# Design review: a nanobody against Pneumocystis prefoldin subunit 6

The target is prefoldin subunit 6 from Pneumocystis, or possibly one domain of it.

Target sequence: MSLESKLEKKLNSQLQENKLVQKEFSILENEAVIYKLTGPVLVKQEKSEAILNVEKRLEYIETEIKRLETQIKKHNKTLEEQKLDITKLQNQL

The binder is a 126-residue nanobody with this starting sequence: QVQLQESGGGLVQAGGSLRLSCAASGGIFSILYMAWFRQAPGKAREFAAGINLGYGSTDYEDSVKGRFTISRDNAKNTMYLQMNSLKPEDTAVYYCAALTTEGPGGYMTIDSWNYWGKGTQVTVSS

The target site combines a helical face, including Glu17, Val21, Phe25 and Val54, with strands and a connecting loop around Tyr35 to Lys44. The nanobody's CDR3 spans both surfaces, while CDR1, CDR2 and framework residues meet the strands and loop. Numbering is sequential along each chain and follows no antibody scheme.

All structures and outcomes here are computed, not measured. Each trial modifies the best design so far, called the parent sequence.

## 1. P104R/M108V

Under P104R/M108V, predicted affinity for the target goes up. In CDR3, Pro104 rests against target Leu20, Val21 and Glu24. Arginine keeps the first two contacts, reaches Glu17 and forms a salt bridge with Glu24. Binder Val108 retains methionine's packing and backbone hydrogen bond with target Tyr35 and adds Leu42.

Charge pairing and extra hydrophobic contact may both help, and the two substitutions carry forward together.

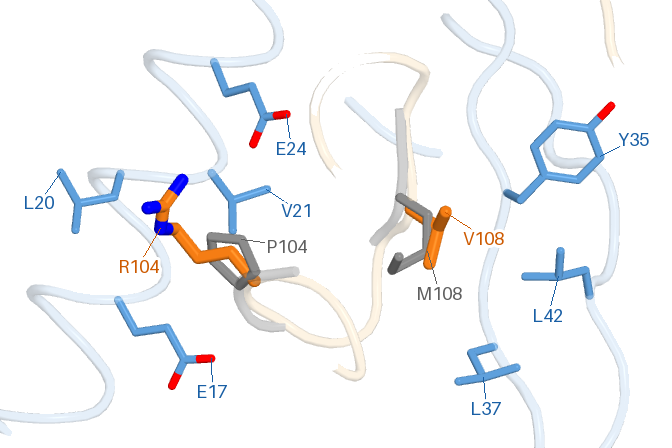
P104R/M108V near target Glu17, Glu24, Tyr35 and Leu42, with old side chains gray, new ones orange and target residues blue. Dashes in these pictures mark polar contacts in a single prediction; the text follows the consensus of the predictions, so the two can differ.

## 2. N52F/G105R

With N52F/G105R introduced, modelled affinity falls. In CDR2, Phe52 still touches target Pro40 but cannot make asparagine's hydrogen bond to its backbone. Binder Arg105 trades glycine's backbone bonds to target Glu17 and Arg57 for packing on Glu17, Asn18 and Val21, and brings a like charge near Arg57.

The new packing may not repay the lost bonds in this background, though neither substitution can be blamed alone. The parent sequence stays.

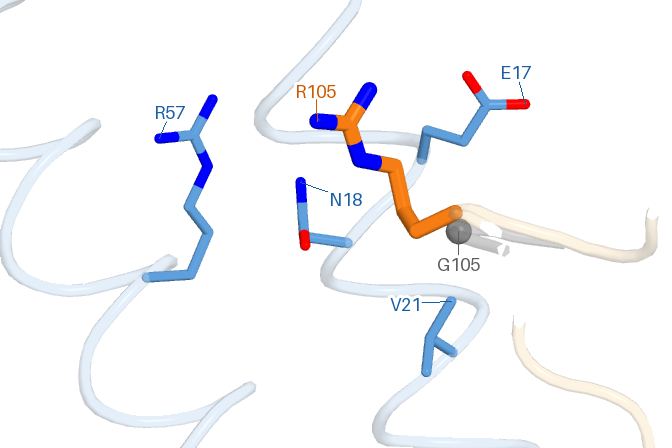
G105R beside target Glu17, Asn18, Val21 and Arg57.

## 3. Y55F/G106S

The Y55F/G106S variant is predicted to bind more weakly than the parent sequence. In CDR2, Phe55 lies against target Pro40 as tyrosine does. In CDR3, Ser106 turns glycine's glancing contact into a backbone hydrogen bond with target Leu37, but neighbouring Gly105 loses its bond to target Arg57.

A side chain at 106 may strain the loop, although the contacts give no clear explanation. The pair is dropped.

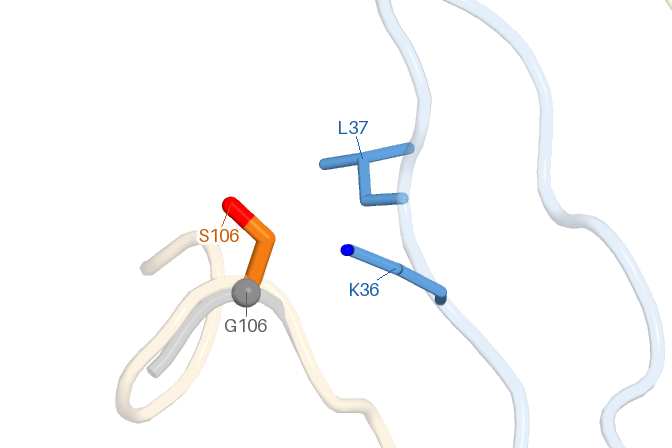
G106S beside target Lys36 and Leu37.

## 4. Y33W/G105L

Under Y33W/G105L, computed affinity goes down. In CDR1, Trp33 extends tyrosine's contact with target Leu42 to Leu37 and Val41, while binder Asn52 loses target Pro40 and binder Asp59 loses target Val41. Binder Leu105 covers target Glu17, Asn18 and Val21 but gives up glycine's backbone bonds.

The larger ring may crowd CDR2, adding to the loss of polar contacts in CDR3. Neither substitution is kept.

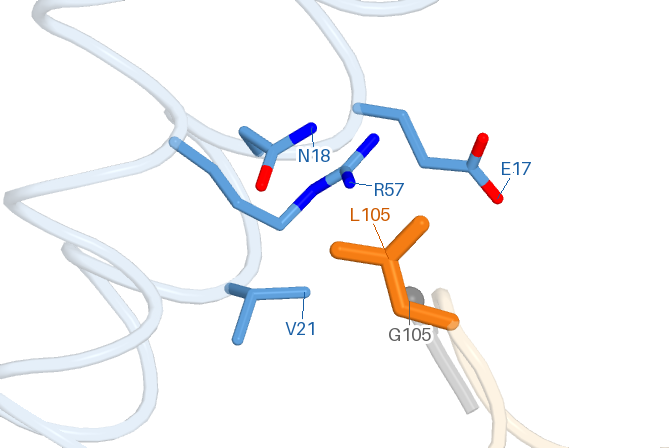
G105L with target Glu17, Asn18, Val21 and Arg57.

## 5. Y55N/S57Y

With Y55N/S57Y in CDR2, predicted affinity falls. Asn55 hardly reaches target Pro40, where tyrosine offers a ring to pack against. Binder Tyr57 touches target Val41 but lacks serine's bond to the Pro40 backbone, and binder Asp59 loses its bond to the target Leu42 backbone.

New contacts from binder Tyr33 apparently cannot offset a looser CDR2, and the parent sequence stands.

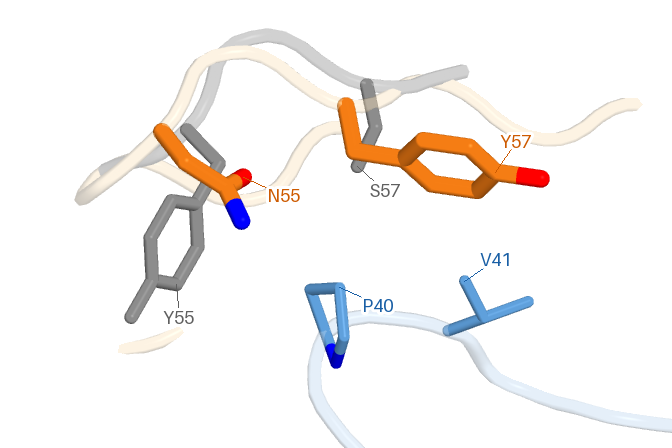
Y55N/S57Y beside target Pro40 and Val41.

## 6. Y107L/T109S

The Y107L/T109S variant is predicted to be a much weaker binder. In the parent CDR3, Tyr107 nestles against target Phe25, Ile34, Ala50 and Val54 and hydrogen bonds to Asn53. Binder Thr109 bonds to target Glu24 and touches Leu28.

The variant cannot be placed reliably, so its contacts are unknown. Shrinking both side chains plausibly leaves this hydrophobic surface underfilled. The pair is discarded.

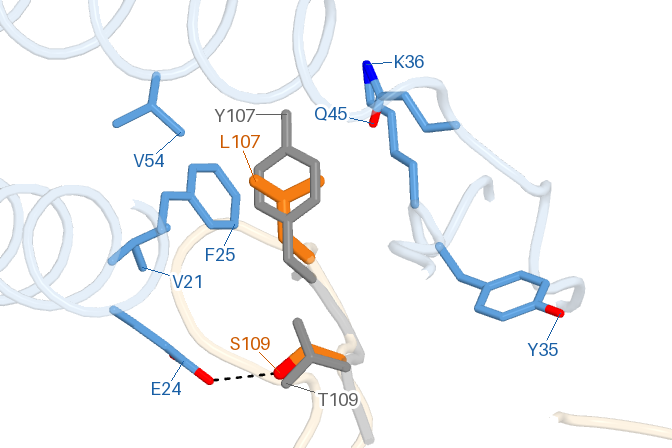
Y107L/T109S near target Val21, Glu24, Phe25 and Val54.

## 7. Y33I/E102Q

Under Y33I/E102Q, expected affinity holds about steady. In CDR1, Ile33 preserves tyrosine's contact with target Leu42, suggesting that an aliphatic side chain can serve here. In CDR3, Gln102 only grazes target Leu37, where glutamate packs. With no clear gain, the parent sequence is retained.

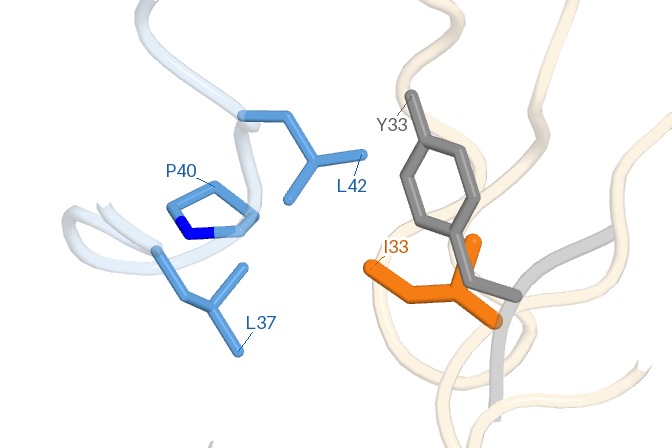
Y33I beside target Leu37, Pro40 and Leu42.

## 8. L32I/D111N

With L32I/D111N introduced, predicted affinity rises. In CDR3, Asp111 puts a negative charge near target Glu24, whereas neutral asparagine hydrogen bonds to it. In CDR1, Leu32 has no stable contact and isoleucine just brushes target Leu37, against which binder Tyr33 now packs.

Binder Arg104 loses its salt bridge to target Glu24. Relief of charge repulsion is still a plausible source of the gain, though it is not isolated. Both substitutions enter the parent sequence.

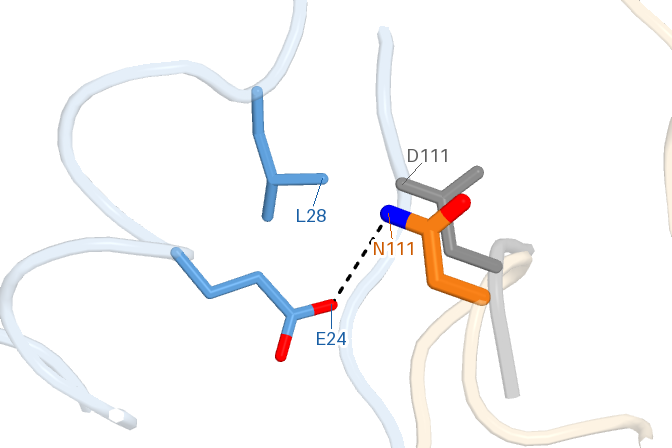
D111N beside target Glu24 and Leu28.

## 9. N52F/S57T

The N52F/S57T variant is modelled as neither clearly stronger nor weaker. Both CDR2 positions give up hydrogen bonds to the target Pro40 backbone. In exchange, binder Phe52 lies against target Leu37 and Pro40, and binder Thr57 also meets that proline. Binder Ile32 settles onto target Leu37, while framework Glu61 loses its salt bridge to target Lys44.

Added packing seems to balance the polar losses, and the pair is not adopted.

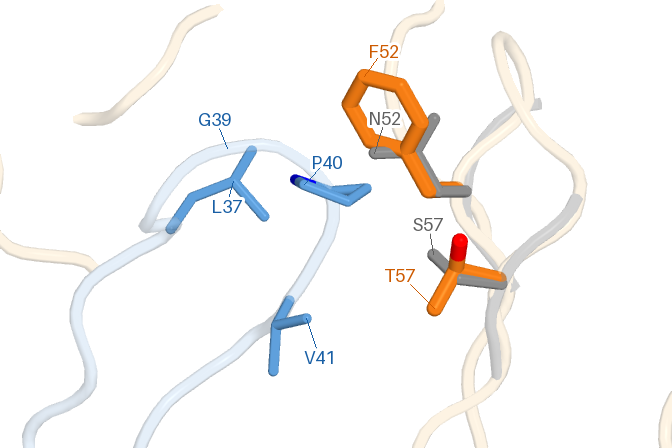
N52F/S57T with target Leu37, Gly39, Pro40 and Val41.

## 10. Y33W/R104S

Under Y33W/R104S, predicted affinity goes down sharply. Binder Trp33 adds target Val41 to tyrosine's contacts, and again binder Asn52 and Asp59 lose their hold on target Pro40 and Val41, respectively. Binder Ser104 keeps target Glu17 but falls short of Leu20 and Val21, which arginine covers.

Both halves of the interface probably suffer, and the parent sequence stays.

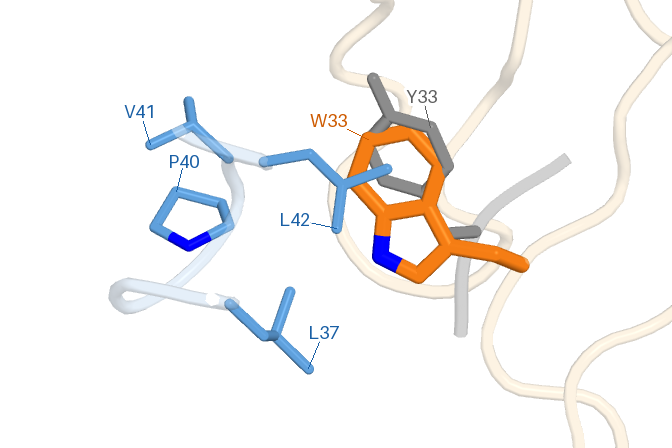
Y33W with target Leu37, Pro40, Val41 and Leu42.

## 11. R104P/N111G

With R104P/N111G in CDR3, computed affinity falls. Pro104 touches target Glu17 and Val21 but not Leu20, and binder Gly111 has no side chain to bond with target Glu24. Binder Gly105 also loses its backbone bonds to target Glu17 and Arg57, perhaps because the adjacent proline restricts the loop. Neither substitution carries forward.

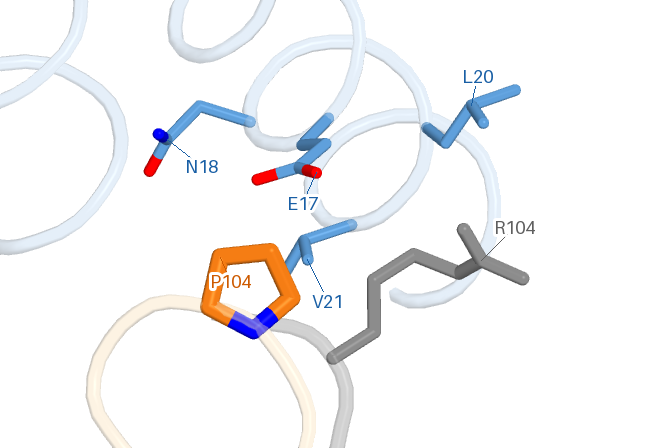
R104P beside target Glu17, Asn18, Leu20 and Val21.

## 12. I32A/T109I

The I32A/T109I variant is expected to bind far more weakly. In the parent sequence, Ile32 makes only marginal contact with target Leu37, while binder Thr109 hydrogen bonds to target Glu24 and packs against it and Leu28.

No dependable binding geometry emerges for the variant. Replacing threonine's hydroxyl with hydrocarbon beside an acid could be costly, but alanine could also unsettle CDR1. Both are dropped.

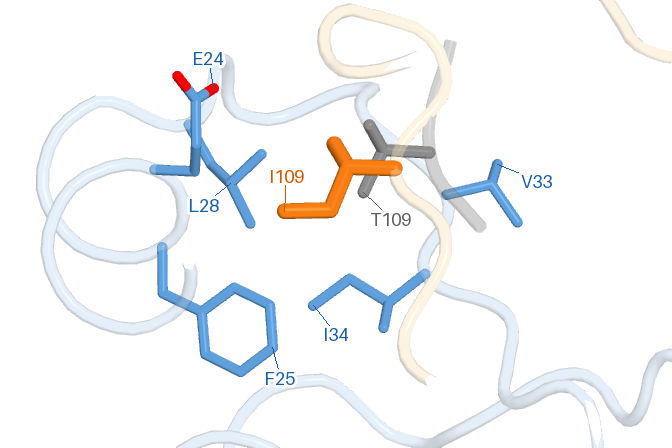
T109I near target Glu24, Phe25, Leu28 and Ile34.

## 13. G106Q/V108W

Under G106Q/V108W, modelled affinity goes down steeply. The parent CDR3 runs along the target strand here, with Gly106 skimming target Tyr35 to Leu37. Binder Val108 pairs its backbone with target Tyr35 and packs against Tyr35 and Leu42.

The variant's placement is too uncertain to assign contacts, but the bulkier side chains may prevent this close approach. The parent sequence is unchanged.

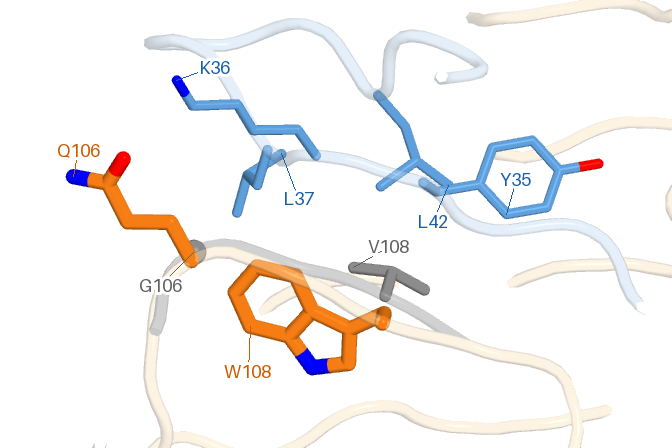
G106Q/V108W with target Tyr35, Lys36, Leu37 and Leu42.

## 14. G103P/G105R

With G103P/G105R introduced, predicted affinity rises. In CDR3, Gly103 has no stable contact, whereas proline rests on target Leu37. Binder Arg105 exchanges glycine's backbone bonds for packing on target Glu17, Asn18 and Val21 and a hydrogen bond to Asn18, despite the nearby positive charge of Arg57. Binder Gly106 gains a backbone bond with target Leu37.

G105R also appears in the unfavorable pair of trial 2, so the accompanying changes seem to matter. Proline may hold the loop in a shape that suits arginine. Both substitutions join the parent sequence.

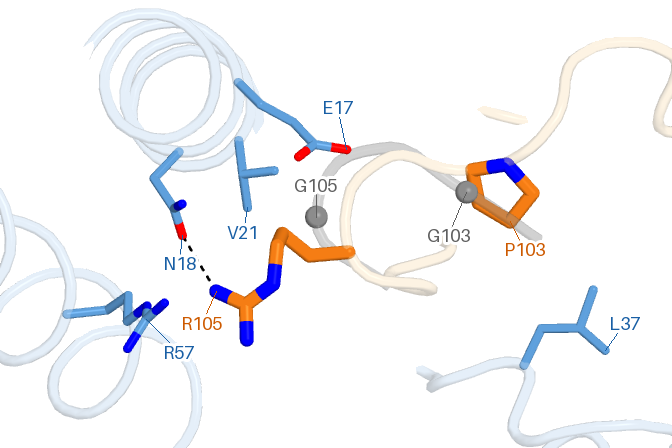
G103P/G105R with target Glu17, Asn18, Val21, Leu37 and Arg57.

## 15. R105Y/Y107N

The R105Y/Y107N variant is predicted to be much the weaker binder. In CDR3, Tyr105 keeps the bond to target Asn18 and leans on Arg57, but leaves Glu17 and Val21. Binder Asn107 bonds to target Gln45 and retains Phe25, while losing tyrosine's contacts with Val21, Ile34, Lys36 and Val54.

A small polar amide is probably a poor match for this largely nonpolar patch. The pair is discarded.

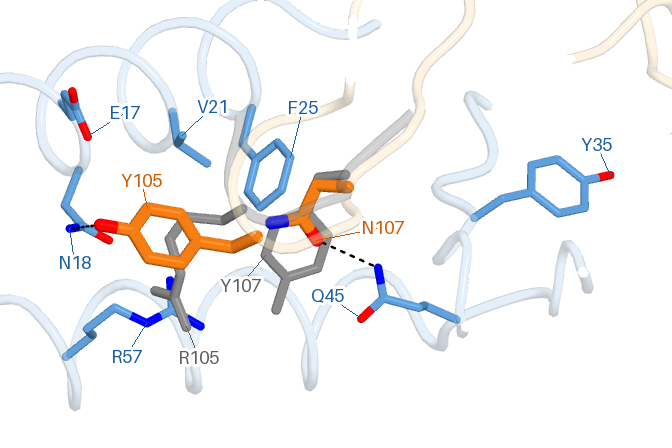
R105Y/Y107N near target Asn18, Val21, Phe25, Gln45 and Arg57.

## 16. P103Y/G106P

Under P103Y/G106P, expected affinity goes down by a large margin. In CDR3, Tyr103 gives up proline's contact with target Leu37 and scarcely reaches Glu24. Binder Pro106 keeps the backbone bond to target Leu37, but binder Tyr33 loses that leucine, and binder Arg104 leaves target Glu17 and Leu20.

Relocating the proline likely reshapes the loop, at a cost that a new salt bridge from binder Arg105 to target Glu24 does not cover. The parent sequence stands.

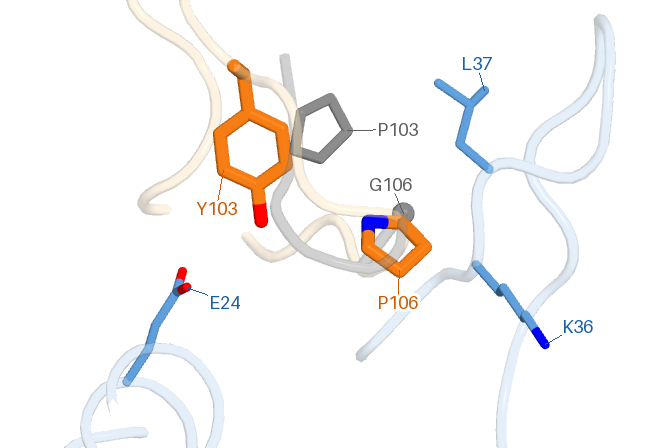
P103Y/G106P beside target Glu24, Lys36 and Leu37.

## 17. Y33F/Y107L

With Y33F/Y107L introduced, computed affinity falls sharply. In CDR1, Phe33 preserves tyrosine's contacts with target Leu37 and Leu42. Binder Leu107 holds target Val21 and Phe25 but misses Ile34, Lys36 and Val54, and binder Val108 and Thr109 also lose packing.

Together with trial 6, this points toward the missing ring at 107, although Y107L is not tested alone. Neither substitution is kept.

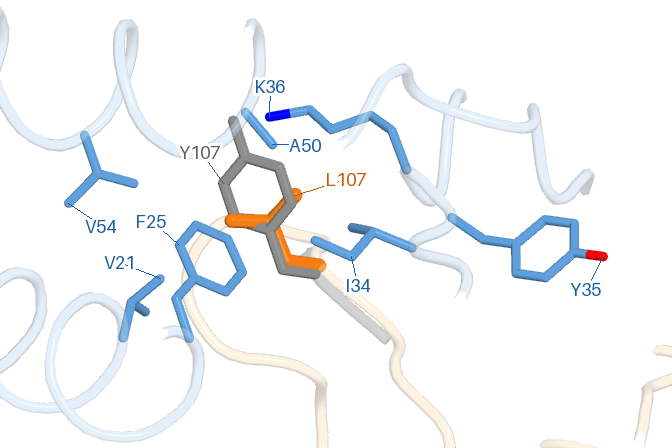
Y107L among target Val21, Phe25, Ile34, Lys36 and Val54.

## 18. Y107M/I110V

The Y107M/I110V variant is predicted to bind more weakly. In CDR3, Met107 retains target Val21, Phe25 and Lys36 but loses Ile34 and Val54. Binder Val110 gives up isoleucine's faint contact with target Val33, and binder Tyr33 loses target Leu37.

Flexible methionine appears to replace only part of the ring's surface, and the parent sequence is retained.

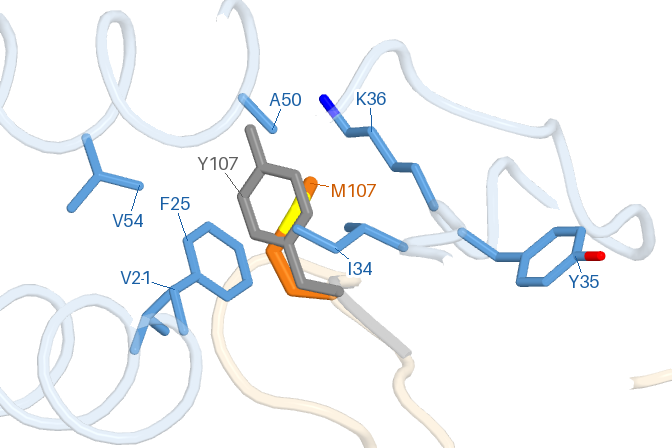
Y107M among target Val21, Phe25, Ile34, Lys36 and Val54.

## The resulting design

The best design comes from trial 14 and carries L32I/G103P/P104R/G105R/M108V/D111N. It is predicted to bind far better than the starting nanobody, and its interface is modelled with confidence.

Final sequence: QVQLQESGGGLVQAGGSLRLSCAASGGIFSIIYMAWFRQAPGKAREFAAGINLGYGSTDYEDSVKGRFTISRDNAKNTMYLQMNSLKPEDTAVYYCAALTTEPRRGYVTINSWNYWGKGTQVTVSS

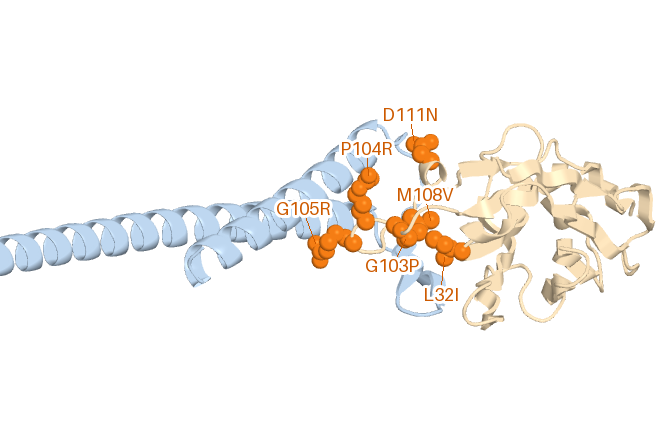
The final complex, with the target pale blue, the binder pale orange and side chains that differ from the start as orange spheres.

## What this target wants from a binder

Because every trial pairs substitutions, preferences at single positions are inferences. The predictions favor a CDR3 anchored by a large aromatic side chain, Tyr107, against target Val21, Phe25, Ile34, Lys36 and Val54. Every variant with leucine, asparagine or methionine there fares worse. Around it, the favored binder has Gly106 and compact Val108 pairing with the target strand backbone, followed by Thr109.

Toward the helical face, the predictions favor long side chains that combine packing with polar ends, Arg104 and Arg105, with binder Pro103 resting on target Leu37. They also favor a neutral amide over an acid at binder position 111, near target Glu24.

On the strand side, binder Tyr33 and Phe47 provide hydrophobic cover for target Leu42, and isoleucine appears acceptable at 33. Binder Tyr55 packs against target Pro40, while binder Asn52, Ser57 and Asp59 hydrogen bond to the target backbone, though packing can apparently stand in at 52 and 57.

The predictions disfavor variants with tryptophan at binder position 33 or 108, tyrosine at 57, or any tested replacement of Gly106, Tyr107 or Thr109.